Our target is a toxin of the RelE/ParE family, from a type II toxin-antitoxin system of Oscillospiraceae: MVYSVVVTDAAACDLDSILNYLVEQLHTPKAAVDLMTEYNEILDNLERYPYMFEESRISVRRKATYHKFLLGKYVGLYQVDETEKCVTIARIFHGSQNYQKYL

Our starting binder is a nanobody: QWQLVESGGGLVQAGGSLRLSCTASGFDFDQYYYAWYRQTAGNEREWVAFIFVFDNTAYAKSVKGRFTISRDNAKNTVYLQMNSLKPEDTAVYYCATYDRYKKRGGKSLYWGQGTPVTVSS

The two are predicted to dock like this:
Amino acid sequence: MVYSVVVTDAAACDLDSILNYLVEQLHTPKAAVDLMTEYNEILDNLERYPYMFEESRISVRRKATYHKFLLGKYVGLYQVDETEKCVTIARIFHGSQNYQKYL
Amino acid sequence: QWQLVESGGGLVQAGGSLRLSCTASGFDFDQYYYAWYRQTAGNEREWVAFIFVFDNTAYAKSVKGRFTISRDNAKNTVYLQMNSLKPEDTAVYYCATYDRYKKRGGKSLYWGQGTPVTVSS
């Protein structure tokens, strides 16, 4: 089964901000390239294996199912719509953030 | 429909320069990240240069200071200016793009056909 994978504007902006931070503030351009590469591999895998990553603890508090993947120090959150066979990347946060208040 | 076409490769002597071009079609050009990779025989493709949507750039250590990635949104073209070329820069150079929105489905990463560069000593 192949799912479509869609990235929200919010998640795309999160990624852009993270990459810009790594390049312009931390001066670690190789880290930004590695992170982008890993991110795209994760998105490609989610087309075939939408449930390969664990469910987030946020699911209990939101009464909605979220899954999470690790991306270096960052966490990506996504939902799976089984009816539409669609994975939606919702947000990408630093692992220490309280990202629950932004969902 | 979605296509990346590289050009500008060839034979050049050490110390010389080449400018590679990568023309994109079927893309919303300024919404994508672009990169140059290179591959020598028997090895995996290695990253050379990246240009992000805000035009910030990243370079592999081996080429920093000698290579410059840029783009011209009006021409839907990404460039790699390669100066002070060395024999170890000999490789097939590939243009690549990353679909950060995943808008088209399928793979997030697209590759061009490659353009060979040979730097003689």

The site is mostly helical. The target presents a hydrophobic patch that includes Leu19, Val23, Val33 and Met36, bordered by Asp16. It also offers an acidic pair, Asp44 and Glu47, and a strand running from Ser4 to Val7. The nanobody covers the patch with CDR1, CDR2 and part of its framework, while CDR3 reaches the acidic pair and the strand.

Residues are numbered sequentially along each chain, without an antibody scheme. All the structures and binding effects come from computation, not measurement. Each variant is made from, and compared with, the best design so far, which I call the template.

With F50W+N56F+Y101I, the binder is predicted to hold the target more tightly. In CDR2, Trp50 rests on the target's Met36, where Phe50 met Val33. Phe56 gives up the asparagine's hydrogen bond to Asn20 but lies across the target's Leu19, Asn20, Val23 and Glu24. In CDR3, Tyr101 had a backbone hydrogen bond to the target's Val7, whereas Ile101 only grazes the surface. Fuller cover of the hydrophobic patch is a plausible reason, though we cannot credit any one mutation. All three go into the template.

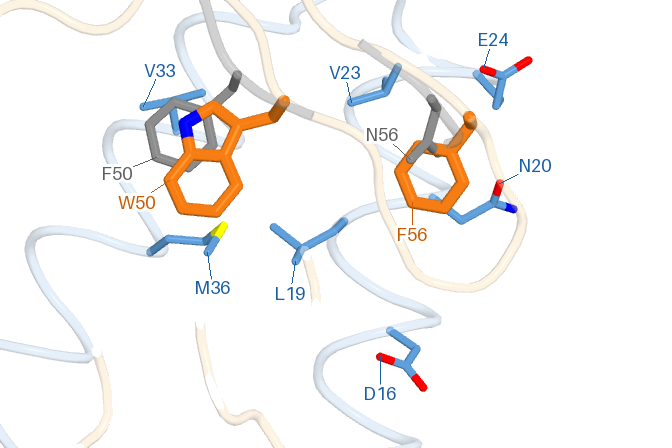
N56F and F50W, with old side chains in gray, new ones in orange, and target residues including Leu19, Val23 and Met36 in blue. The close-ups each come from a single predicted structure, whose polar contacts are dashed; the text counts only contacts that most of the models share.

Variant F52E is predicted to lower affinity sharply. The binder's Phe52 sits against the target's Leu19 and Met36, while glutamate only brushes Asn20. Nearby, the binder's Phe56 loses Leu19 and Val23, although Trp50 picks up Leu19. A charge seems poorly suited to this greasy surface.

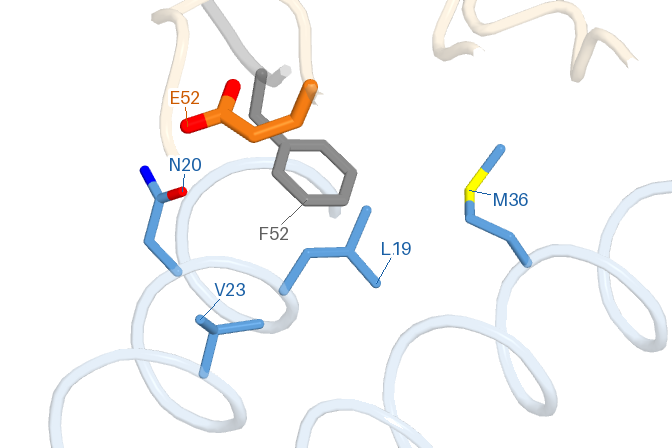
F52E beside the target's Leu19, Asn20, Val23 and Met36.

For I101P, modelled affinity is severely compromised. Ile101 makes only glancing contact with the target's Val7, Asp9 and Ala12, and the variant cannot be placed reliably, so contacts explain little. Proline restricts the backbone and has no amide hydrogen, which may disturb CDR3 beside the target's strand.

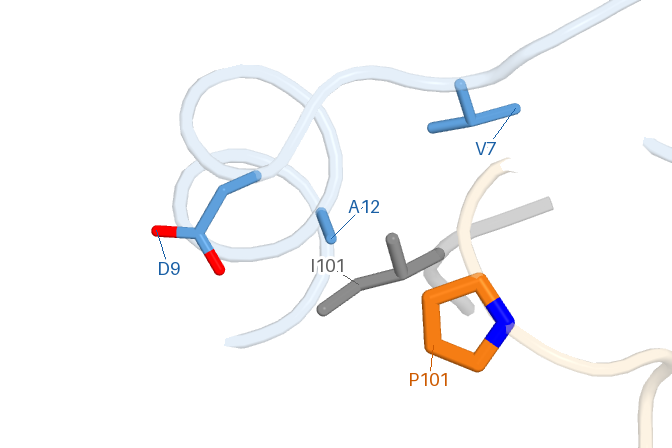
I101P laid onto the template's pose, near the target's Val7, Asp9 and Ala12.

With F56N+R100T+I101Y, we expect much looser binding. Two mutations restore starting residues, one of them removing the Phe56 ring from the patch. The third takes away CDR3's Arg100, which touches the target's Ala12 and forms a salt bridge with Asp16. No dependable complex emerges, and either loss could contribute.

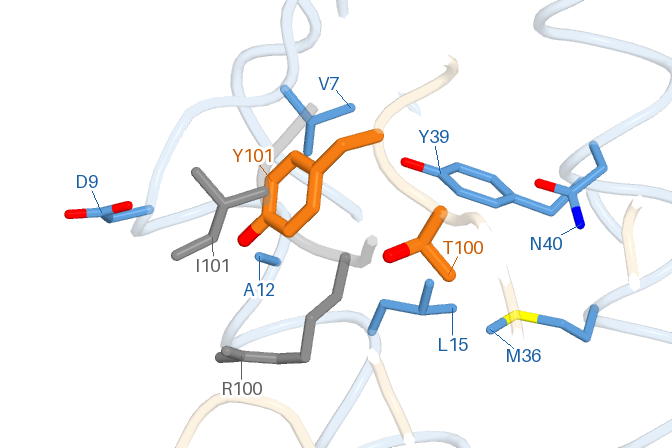
R100T and I101Y, with target residues including Val7, Asp9 and Ala12.

Variant I101E is computed to weaken binding greatly. Again the isoleucine has little contact to lose, and the new arrangement is uncertain. One possibility is repulsion between the glutamate and the target's nearby Asp9.

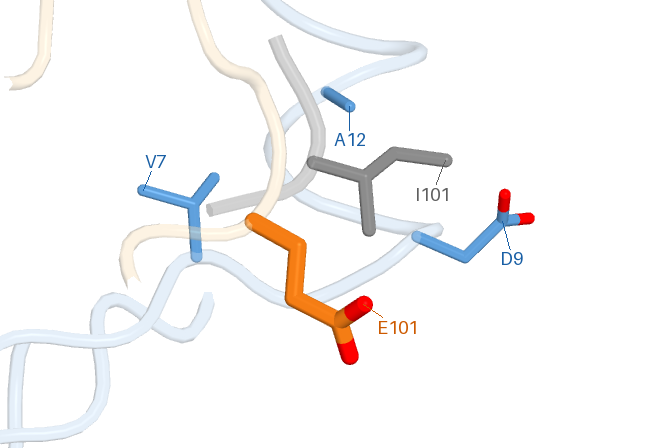
I101E overlaid on the template's pose, beside the target's Val7, Asp9 and Ala12.

For F56H+Y98V+K102F, predicted affinity falls steeply. In the template, Phe56 covers the patch, CDR3's Tyr98 leans on the target's Met36 and Asn40, and Lys102 contacts Val7 and pairs with Glu47. The variant has a more polar ring at 56, less bulk at 98 and no charge at 102. Without a trustworthy structure or separate tests, we cannot divide the blame.

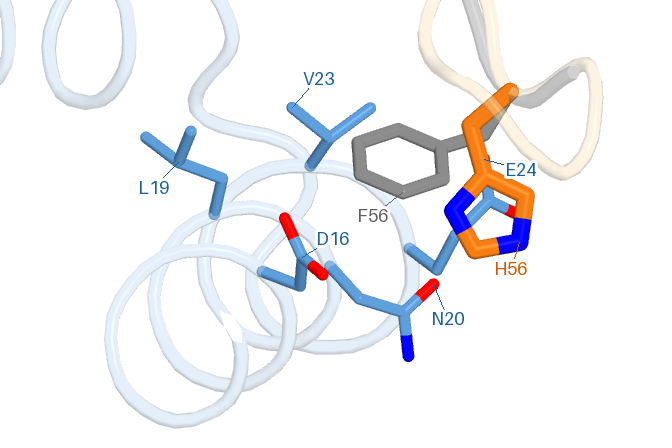
F56H laid onto the template's pose, with the target's Leu19, Asn20, Val23 and Glu24.

With F52I, the modelled binder grips far less tightly. Isoleucine keeps this CDR2 position hydrophobic, yet no convincing binding mode results. Taken with the glutamate variant, this suggests that spanning the target's Leu19 and Met36 takes the size and flat shape of a ring.

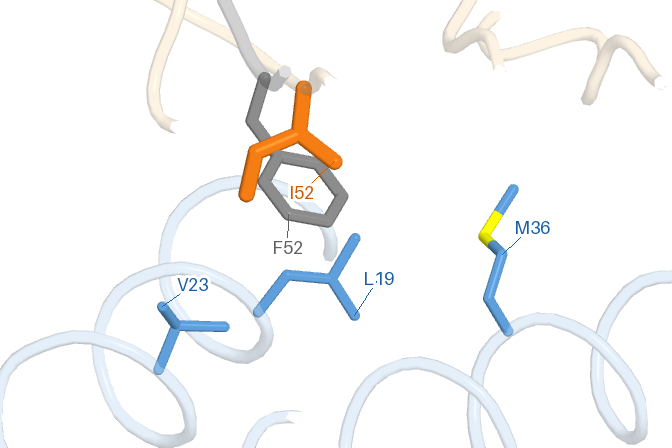
F52I with the target's Leu19, Val23 and Met36.

Variant Y33F+F54Y+R104N carries a large predicted loss of affinity. CDR1's Tyr33 nestles against the target's Leu15, Leu19 and Met36 and hydrogen-bonds to Asp16. The binder's Phe54 also touches Asp16, and its Arg104 reaches Ser4 and the backbone of Glu84. The variant's contacts are unresolved. Losing the Tyr33 hydroxyl is one candidate cause, but the other mutations could matter as much.

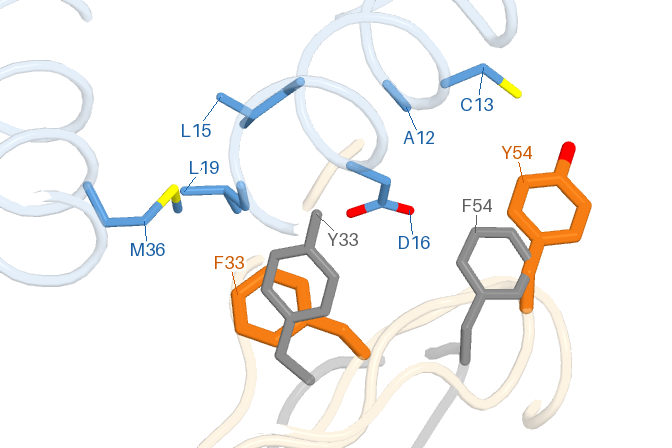
Y33F and F54Y, with target residues including Leu15, Asp16, Leu19 and Met36.

For K102R, computed affinity improves. In the template, this CDR3 lysine makes a backbone hydrogen bond with the target's Val7 and a salt bridge with Glu47. Arginine engages both Asp44 and Glu47, hydrogen-bonds to the backbone of Val5, and lies along Val5, Val7 and Leu43. Its longer reach and broad guanidinium group probably let it serve the strand and the acidic pair together. Arg102 joins the template.

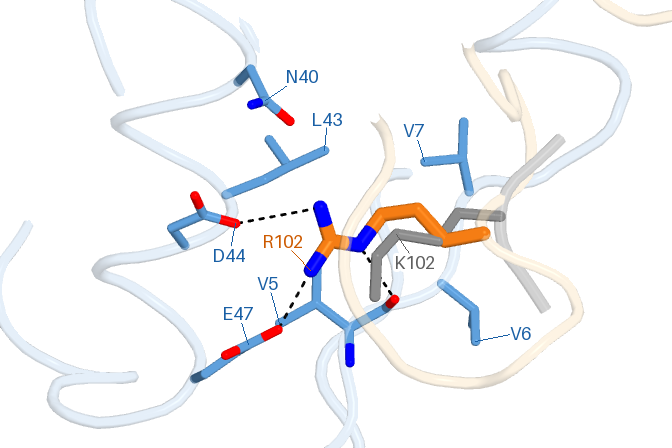
K102R among the target's Val5, Val7, Leu43, Asp44 and Glu47.

With R100D, the binder is expected to bind far more weakly. Arg100 rests on the target's Ala12 and pairs with Asp16. The variant has no well-defined pose, but reversing the charge presumably turns that attraction into repulsion.

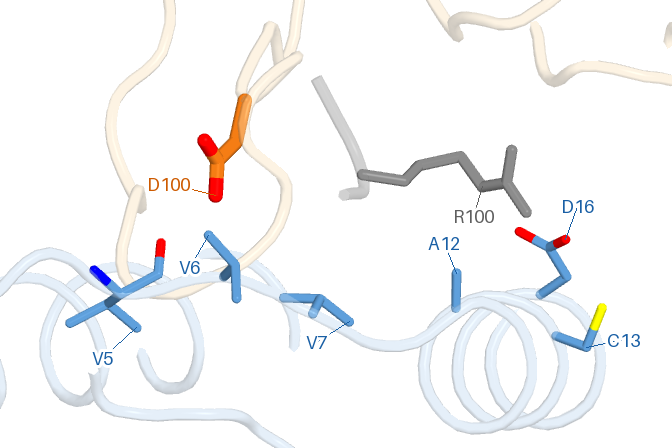
R100D overlaid on the template's pose, near the target's Ala12, Cys13 and Asp16.

Variant R100S also lowers predicted affinity heavily, and it too lacks a reliable structure. Serine is neutral, so repulsion cannot be the whole story. What both variants lose is the long, positive side chain that reaches the target's Asp16.

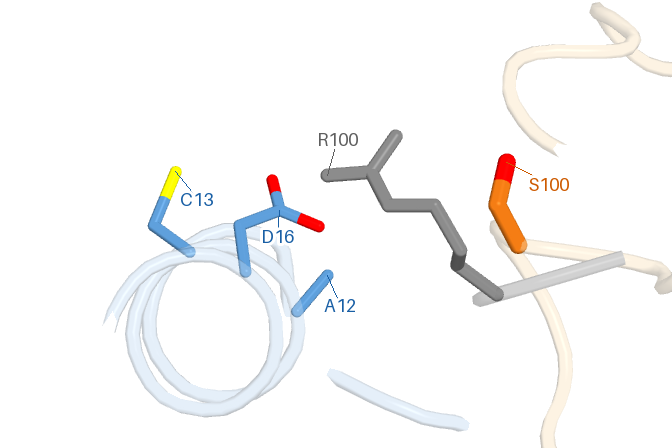
R100S laid onto the template's pose, beside the target's Ala12, Cys13 and Asp16.

For F52E, now on the template carrying Arg102, modelled affinity is again badly compromised. The ring against the target's Leu19 and Met36 is gone, and this time the binder cannot be positioned with confidence. The added CDR3 contacts apparently cannot make up for it.

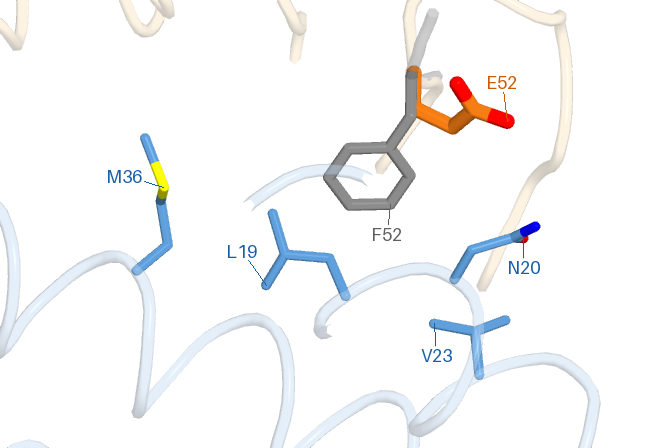
F52E with the target's Leu19, Asn20, Val23 and Met36.

With Y33H+F56N+R102K, predicted binding is much weaker. His33 keeps the hydrogen bond to the target's Asp16 and the contact with Met36, but loses Leu15 and Leu19. Asn56 hydrogen-bonds to Glu24 while letting go of Leu19 and Asn20. Lys102 still pairs with both acids, but no longer reaches Leu43 or bonds to the Val5 backbone. Because the salt bridges survive, thinner hydrophobic packing is a reasonable suspect, though the mutations are not separated here.

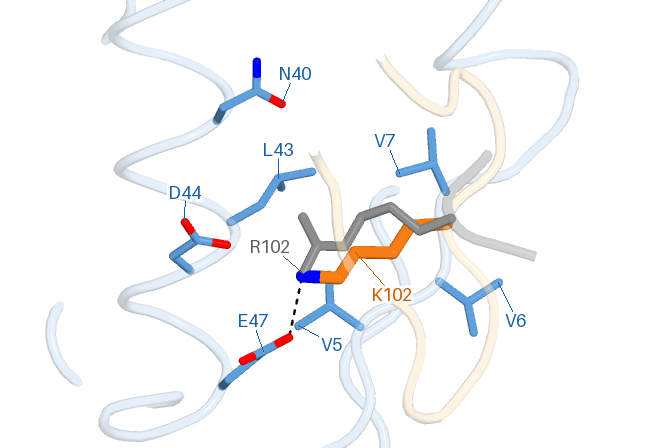
R102K among the target's Val5, Val7, Leu43, Asp44 and Glu47.

Variant Y33L is computed to cost a great deal of affinity. Tyrosine offers a ring to the target's Leu15, Leu19 and Met36 and a hydroxyl to Asp16. Leucine has neither, and gives no credible complex. This CDR1 position seems to reward a side chain that does both jobs.

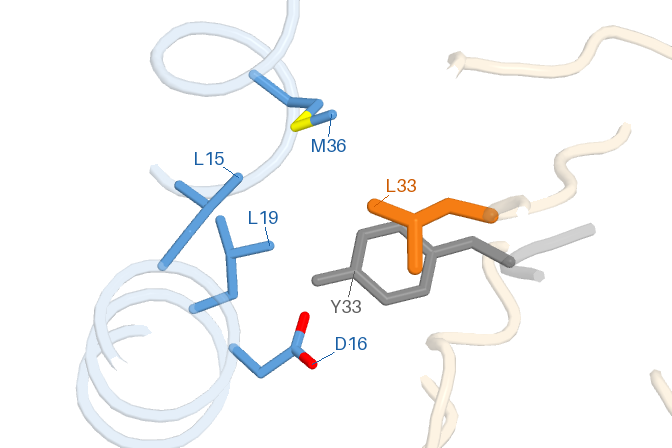
Y33L with the target's Leu15, Asp16, Leu19 and Met36.

For Y98S+I101E+K107Y, expected affinity drops a long way. In the template's CDR3, Tyr98 meets the target's Met36 and Asn40, Ile101 now shares a backbone hydrogen bond with Val7, and Lys107 pairs with Asp44 and Glu47. The new contacts cannot be read with confidence. Removing the ring at 98 and making the loop less positive against an acidic surface could both hurt.

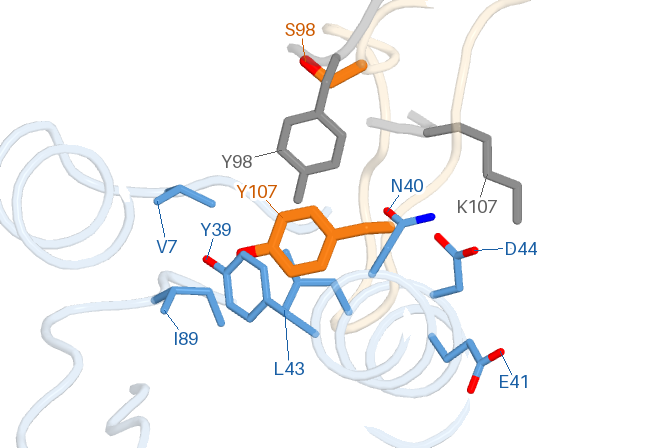
K107Y and Y98S overlaid on the template's pose, near the target's Tyr39, Asn40, Leu43 and Asp44.

With Y98F, the binder is predicted to bind more tightly. Tyr98 touches the target's Met36 and Asn40, whereas Phe98 keeps Met36 and exchanges Asn40 for Leu15 and Tyr39. Shedding the hydroxyl probably lets the ring settle among less polar neighbours. Phe98 is kept.

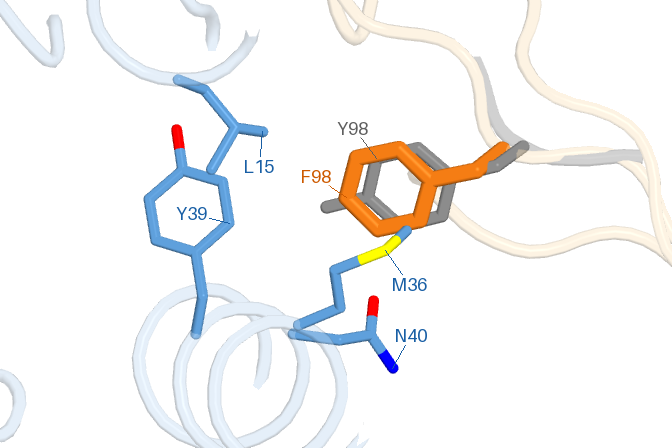
Y98F with the target's Leu15, Met36, Tyr39 and Asn40.

That makes F50W+N56F+Y98F+Y101I+K102R the best design of the series. Its interface is modelled with confidence, and its predicted binding is far better than that of the starting nanobody.

Here is its sequence: QWQLVESGGGLVQAGGSLRLSCTASGFDFDQYYYAWYRQTAGNEREWVAWIFVFDFTAYAKSVKGRFTISRDNAKNTVYLQMNSLKPEDTAVYYCATFDRIRKRGGKSLYWGQGTPVTVSS

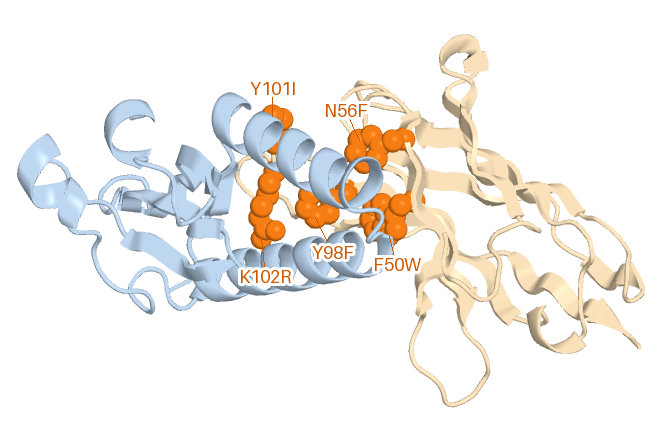
The whole final complex, with the target in pale blue, the binder in pale orange and the side chains that differ from the start as orange spheres.

So what does this target want from a binder? Over its hydrophobic patch, the predictions favor aromatic side chains: the binder's Tyr33, Phe52 and Phe98, along with Trp50 and Phe56, whose support comes only from combined mutations. They favor tyrosine at 33, where the hydroxyl can reach the target's Asp16, and a plain ring at 98.

Against the target's acids, they favor long, positive side chains: Arg100 for Asp16, and Arg102, accompanied by Lys107, for Asp44 and Glu47. Along the target's strand, the preferred model makes hydrogen bonds to the backbone from binder positions 101 and 102.

The predictions argue against replacing the rings at 33 or 52 with aliphatic side chains, putting an acid at 52, 100 or 101, shortening Arg100 to serine, or placing proline at 101.